The target here is a CZB domain-containing protein from the bacterium *Phaeobacter*, and the binder is a 69-residue helical miniprotein.

Target sequence: MSVAAIQDEISEAIKAHSTWKLHLRTGTISGRLETPSRDICCDDKCKFGQWLHSPSTEAGMAGDANYVRAKKLHSEFHQFAGAIAQKIERGDLDAAKHDLDLGKPFDEKTKELTKHMMVWRKSLQ

Starting binder sequence: SLKEKLFEIFKNYKDPKERVKALYDYLEEETDLDFDEIIDTLYQFFMEVVSEEMKEEYLEELKKEVKNQ

Backbone model:
């Protein structure tokens, strides 16, 4: 896979995961989610997760520290997102909204993930 | 302040789609905020200034704008 193709994948992932935060926030207002929490919690069902866990990516990047860290942060992101999605599905909208506040663990994890992805993308130049 | 500038831009338009685009473009062009920070800034701004009845519409327009980036 070319450097440009990897950079594009990372760029799309940054957008997608910030958009997930917005999907959950909208869900706390509407009380509904288009994706069930059982799928949101899984780090291998989104496009970036499918790319991260693909055999070719794993074979090509197994020793890359940026890749290893991105996988870990991405998994943690989906664990937090899934827990919030479960609260929305149960109708615990105020609790879900509080979990989504700036400075809460999910916000900090999202920023940690997206900032790491920006560092990773830049390192490939 | 950033909040005062965002409100000035917000007041220049009436349509939520136009407001979201103008605010997003301003933050992207005139600040050092990254993609996630722009979204968080606009989310917080809308939660503070938009009526409860309109919040979902503004967040849906923000999702559309983000998708176009």
């Amino acid at each position: 896979m070319s450097v440009a193709a990897i950079q594009d994948e990372i760029s799309e992932a940054i957008k997608a995961h910030s958009t997930w935060k917005l999907h959950l926030r909208t869900g706390t207002i509407s009380g509904r989610l288009e994706t069930p929490s059982r799928d949101i919690c899984c780090d291998d069902k989104c496009k970036f997760g499918q790319w991260l866990h693909s055999p070719s990516t794993e074979a090509g990047m197994a020793g890359d520290a940026n890749y290893v860290r991105a996988k870990k942060l991405h998994s943690e992101f989906h664990q937090f997102a899934g827990a919030i999605a479960q609260k929305i599905e149960r109708g615990d909208l105020d609790a879900a909204k509080h979990d989504l506040d700036l400075g809460k663990p999910f916000d900090e994890k999202t920023k940690e993930l997206t900032k790491h992805m920006m560092v990773w993308r830049k390192s490939l130049q | 302040s950033l909040k005062e500038k965002l409100f000035e831009i917000f007041k220049n338009y009436k349509d939520p789609k136009e407001r979201v685009k103008a605010l997003y473009d301003y933050l992207e062009e005139e600040t050092d905020l990254d993609f996630d920070e722009i979204i968080d800034t606009l989310y917080q701004f809308f939660m503070e200034v938009v009526s409860e009845e309109m919040k979902e519409e503004y967040l849906e327009e923000l999702k559309k704008e983000v998708k176009n980036q």

Everything that follows is computed: the structures are models, and each verdict on binding is a prediction drawn from the modelled interface, not a laboratory measurement.

Let's talk about D34L/M47K/K63H, three mutations made together on the starting design. The prediction was that they hurt binding to the target badly, so the template stayed as it was. In the template, D34, in a loop, formed a salt bridge with the target's K115 and touched its M118; leucine kept only the M118 contact. M47, on helix 3, had rested against the target's I29, and lysine lost that. H63, on helix 4, still reached the target's L22 and H23, as K63 had. The binder's D36 and E37 also lost salt bridges, to the target's K21 and K115. Weaker charge pairing may be part of the story, but three mutations at once can't be told apart.

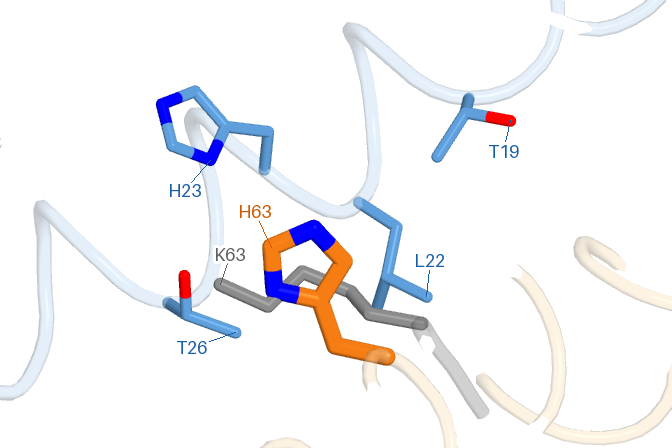
K63H on the binder, with the target's T19, L22, H23 and T26; the old side chain is gray, the new one orange and the target's residues blue. Only one of the repeated predictions is pictured each time, with dashes for its possible hydrogen bonds; some don't hold up in repeat predictions, and the text doesn't count them.

Binding-wise, the D36L variant, again built on the starting design, was predicted to be improved, and L36 was carried forward. D36 sits on helix 3, where it had hydrogen-bonded to the target's S18 and paired with K21, but it also lay close to D107, a like charge. Leucine gave up the polar contacts and rested on S18, T110 and K111 instead. Relief from the repulsion with D107 is a plausible reason. The salt bridges from the binder's D34 and E37 to the target's K115 vanished here too, so losing those need not be harmful.

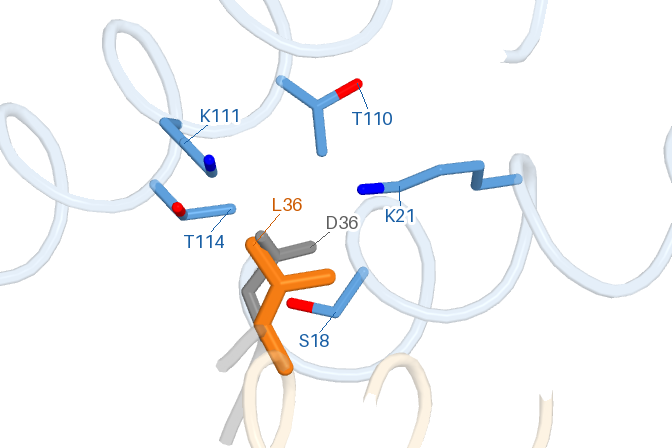
D36L on the binder, with the target's S18, K21, T110, K111 and T114.

The Y43F variant, made on the template with L36, was predicted to bind the target worse, and it was not kept. Y43 is on helix 3, where its ring lies against the target's R25. Phenylalanine held that contact and removed only the hydroxyl. The one other recorded change was that the binder's L59 no longer touched the target's I29. The contacts offer no firm explanation for the drop.

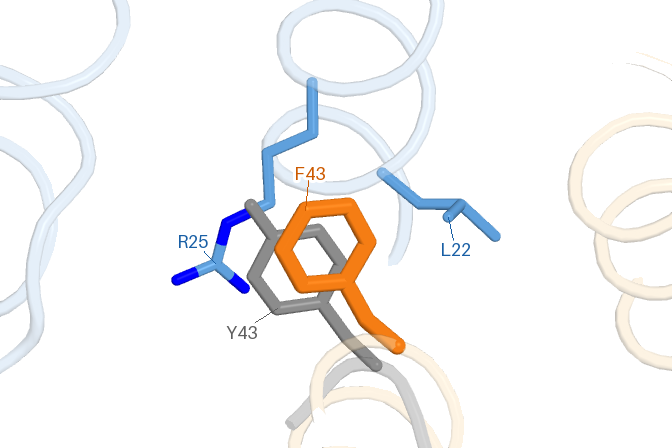
Y43F on the binder, with the target's L22 and R25.

Once the F35Y/Y43H/L62E variant is considered, binding of the binder to the target is expected to decrease greatly relative to the template, which was left alone. F35, on helix 3, had nestled against the target's K15, S18 and T19; Y43 had covered R25; and L62, on helix 4, had met L22. The model could not place any of the three replacements with confidence, so there are no new contacts to compare. L62E is a likely contributor, since it sets a charged group where a nonpolar one had faced the target's leucine, but the trial doesn't isolate it.

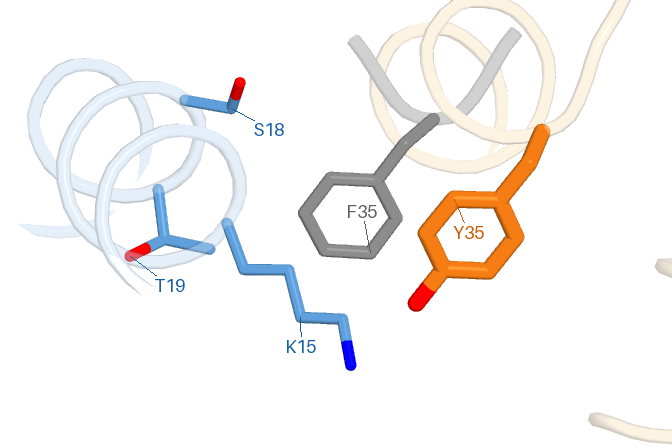
F35Y, with the variant laid onto the earlier design's pose, beside the target's K15, S18 and T19.

Let's talk about E56K/E60R/V66K, three mutations along helix 4. Together they were predicted to hurt binding to the target severely, and none was kept. E56 had formed a salt bridge with the target's R32 and touched S30, E60 had rested on T26, and V66 had sat against T19. Again, the model gave no reliable placement for the new side chains. One probable problem is E56K, which swaps an attractive charge near the target's R32 for a repulsive one, though the other two mutations may matter as well.

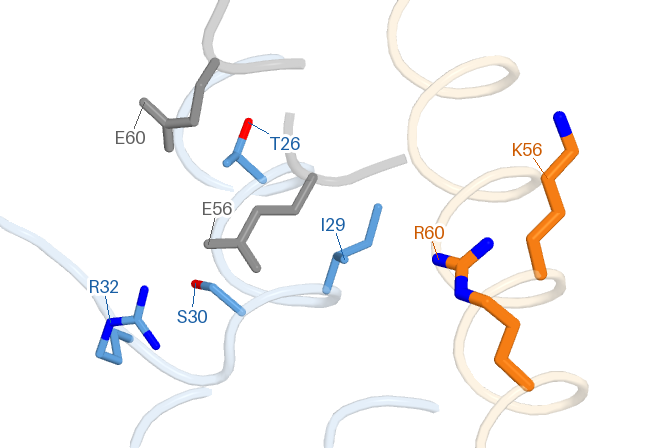
E56K and E60R, with the variant laid onto the earlier design's pose, beside the target's T26, I29, S30 and R32.

Binding-wise, the F35K/D40Q/K63Y variant was predicted to be heavily impaired, so the template did not change. F35 had been lying against the target's K15, S18 and T19. D40, also on helix 3, had formed salt bridges with K21 and R25, despite sitting near the like-charged D107. K63 had touched L22, H23 and T26. No dependable pose emerged for the variant. A reasonable inference is that the binder lost charge complementarity: F35K brought a positive charge towards the target's K15, while D40Q removed the negative one facing K21 and R25.

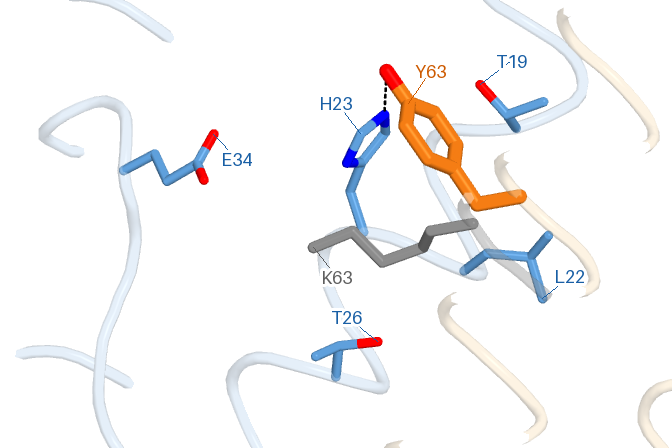
K63Y on the binder, with the target's T19, L22, H23, T26 and E34.

The Q44D variant was predicted to bind the target about as well as the template, and it was not carried forward. Q44, on helix 3, had only grazing contact with the target's R25 and L102, and D44 had no lasting contact at all. With so little at stake in either version, a flat result makes sense.

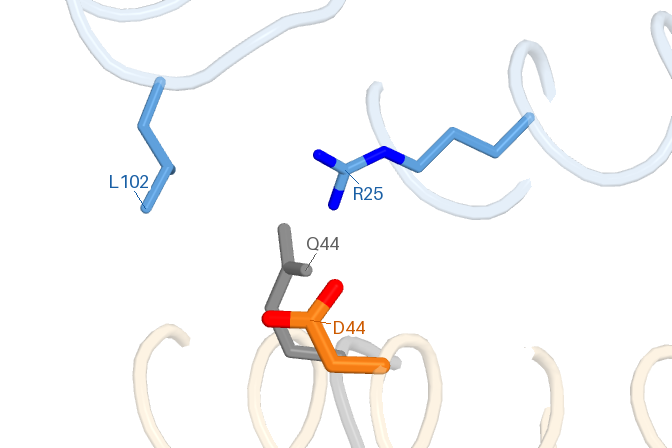
Q44D on the binder, with the target's R25 and L102.

Once the E56I/E60K/K63Q variant is considered, binding of the binder to the target is expected to increase relative to the template. All three helix 4 mutations joined L36 in the new template. I56 gave up the salt bridge with the target's R32 but lay against I29 and S30. K60 kept only marginal contact with T26 and came near E34. Q63 still touched L22 and H23, and it added hydrogen bonds to H23 and T26. Those new polar contacts may have helped, but the gain belongs to the trio until something separates its members.

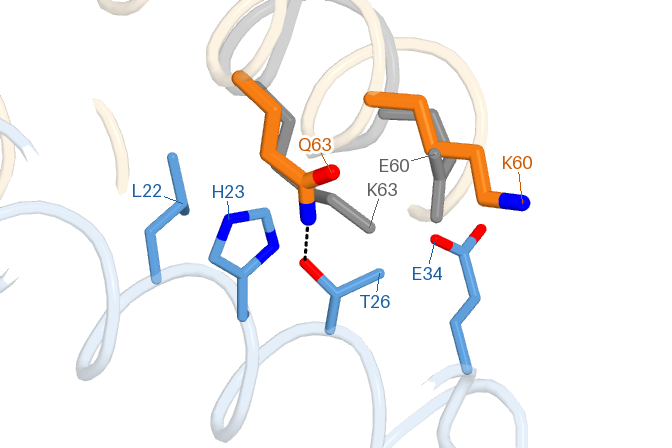
K63Q and E60K on the binder, with the target's L22, H23, T26 and E34.

Let's talk about F35L/L59Q/L62F, tried on that updated template. The prediction was a large loss of binding to the target, and the template stood. F35 had been resting on the target's K15 and S18, L59, on helix 4, on L22 and T26, and L62 on L22. The modelled complex was too uncertain to assign contacts to the new side chains. L59Q put a polar group where a nonpolar one had met the target's L22, which is one possible cause among three.

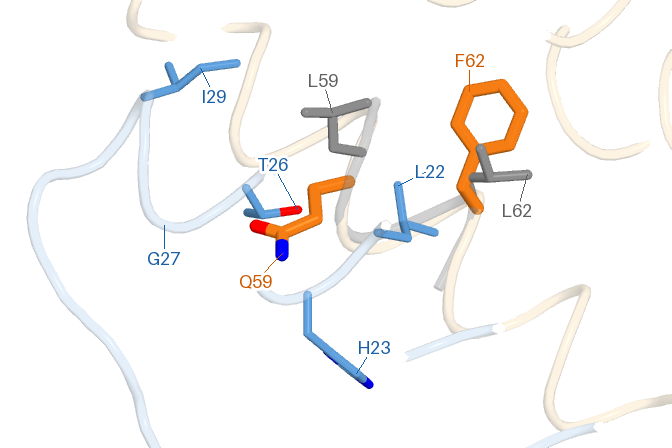
L59Q and L62F, with the variant laid onto the earlier design's pose, beside the target's L22, H23, T26, G27 and I29.

Binding-wise, the Y43F variant, now retested on the template with the helix 4 changes, was predicted to be unchanged, and Y43 stayed. As before, both rings lay against the target's R25. Between the two tests, the hydroxyl looks like a minor factor whose value depends on the surrounding sequence, while the ring supplies the contact itself.

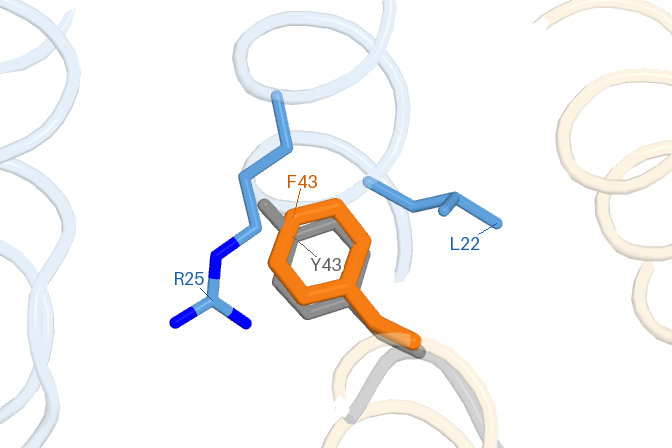
Y43F on the updated template, with the target's L22 and R25.

The D40I variant was predicted to bind the target far worse, and D40 was retained. This was a single mutation, so the loss can be pinned on it. D40 had paired with the target's K21 and R25 and touched L102, even with D107 close by. Isoleucine has no charge to offer those two basic residues, which probably explains the damage, although the variant's own pose was too uncertain to show what replaced the lost contacts.

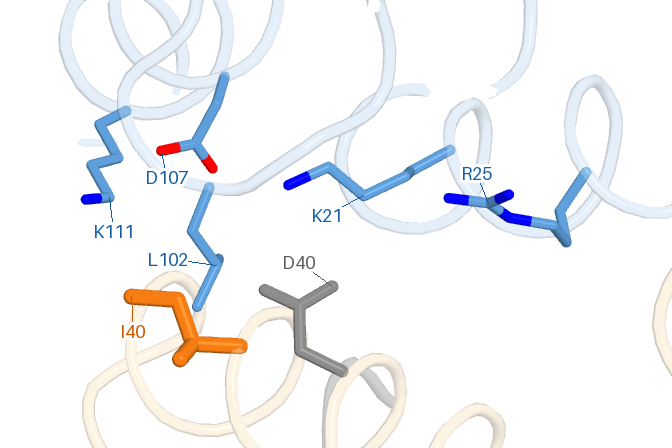
D40I on the binder, with the target's K21, R25, L102, D107 and K111.

Once the L36Y variant is considered, binding of the binder to the target is expected to increase relative to the template, and Y36 replaced L36 from here on. Leucine had covered the target's S18 and T110. Tyrosine kept both, extended to K21 and K111, and gained hydrogen bonds to K21 and D107. A larger side chain that is part ring and part polar seems to suit this mixed patch better than a purely greasy one.

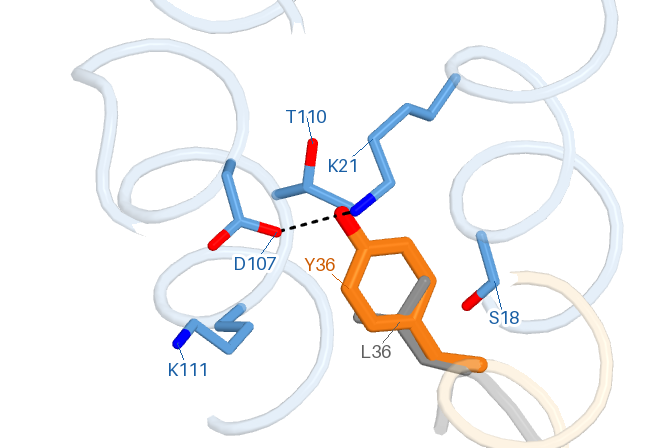
L36Y on the binder, with the target's S18, K21, D107, T110 and K111.

Let's talk about L59F, a single mutation on helix 4. It was predicted to hurt binding to the target a great deal, and L59 remained. Oddly, phenylalanine touched more of the target: L22 and I29 as well as the T26 that leucine already met. Elsewhere, the backbone hydrogen bond from the binder's Q69 to the target's K15 disappeared. The extra bulk may have disturbed the fit, but the local contacts alone would not have foretold this result.

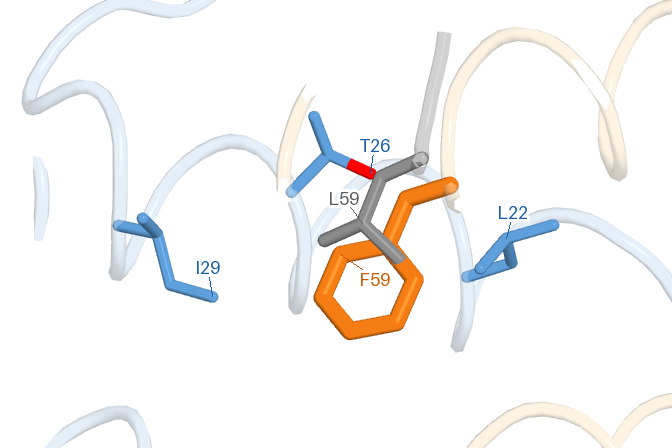
L59F on the binder, with the target's L22, T26 and I29.

Binding-wise, the L59A variant was predicted to be severely impaired, so leucine stayed once more. Alanine made only faint contact with the target's T26 and I29. The binder's F35 lost its hold on K15 and S18, and Y36 lost its hydrogen bond to K21, while Q63 gained one to H23. Alanine is probably too small to fill the space that leucine occupied.

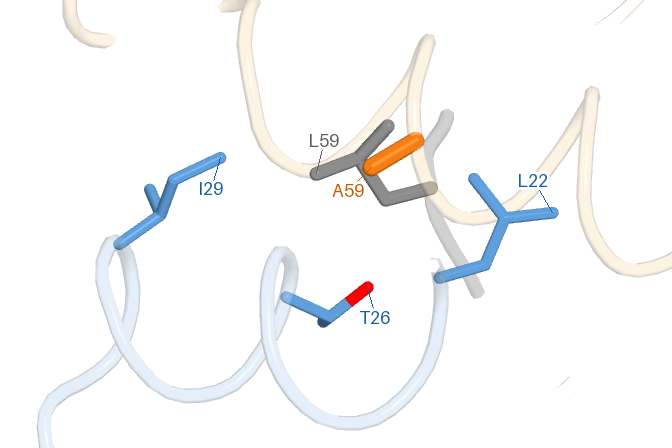
L59A on the binder, with the target's L22, T26 and I29.

The I56E variant, which restored the original residue at that position, was predicted to bind the target about as well as the template, and I56 was kept. E56 traded the contact with the target's I29 for a salt bridge with R32, and both versions touched S30. The two kinds of contact seem to balance out. That also suggests E56I was not the main source of the earlier trio's gain.

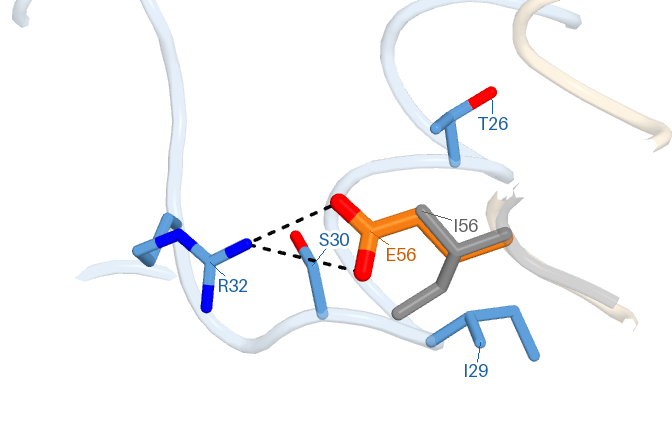
I56E on the binder, with the target's T26, I29, S30 and R32.

Once the Y36F/D40N/Q69I variant is considered, binding of the binder to the target is expected to decrease sharply relative to the template, which was unchanged. F36 still lay against the target's S18 and T110 but lost the hydrogen bonds to K21 and D107. N40 kept a hydrogen bond to R25, without the salt bridges to K21 and R25. I69, in the loop at the end of the chain, no longer made the backbone hydrogen bond to K15. The missing charge at position 40 is a likely contributor, though the three effects can't be separated.

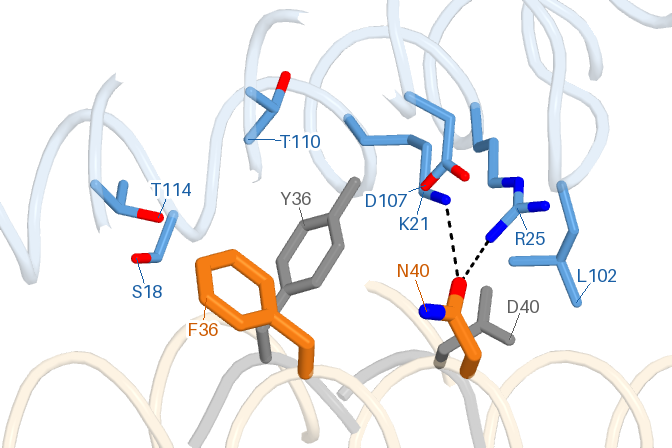
Y36F and D40N on the binder, with the target's S18, K21, R25, L102, D107, T110 and T114.

That leaves the template with Y36, I56, K60 and Q63 as the best design of the run, predicted to bind far better than the starting one.

Final binder sequence: SLKEKLFEIFKNYKDPKERVKALYDYLEEETDLDFYEIIDTLYQFFMEVVSEEMKIEYLKELQKEVKNQ

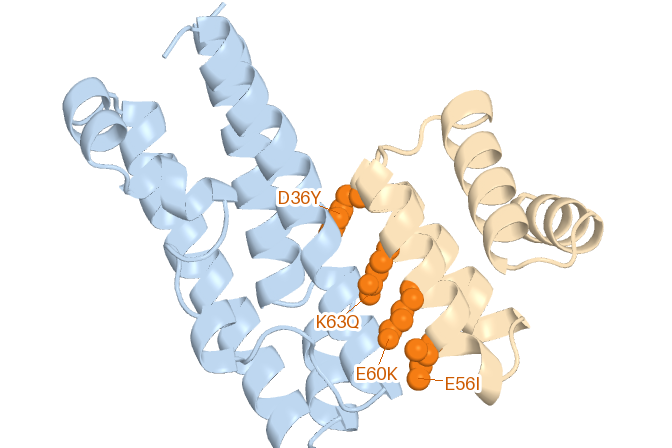
The whole final complex, with the target in pale blue, the binder in pale orange and the side chains that differ from the start as orange spheres.

For this target, the predictions favor a binder that presents two helices with different jobs. On helix 3, position 40 needs a negative charge facing the target's K21 and R25: isoleucine alone was very costly, and the variants with glutamine or asparagine there also fell far behind, though alongside other mutations. Position 36 favors tyrosine over leucine, and leucine over aspartate. Position 43 wants an aromatic ring against R25, with or without the hydroxyl. Phenylalanine is the safe choice at 35, because every variant that replaced it did far worse, but never as a lone change. Position 44 matters little.

On helix 4, position 59 calls for leucine specifically, since both a larger and a smaller nonpolar residue were predicted to be much worse. Leucine at 62 also looks worth keeping, on the weaker evidence of grouped mutations. Position 56 accepts isoleucine or glutamate, while lysine near the target's R32 is best avoided. Lysine at 60 and glutamine at 63 came in with a winning trio, so their separate worth remains open. Above all, the predictions warn against giving up the negative charge that meets the target's basic residues, and against disturbing the leucine at 59.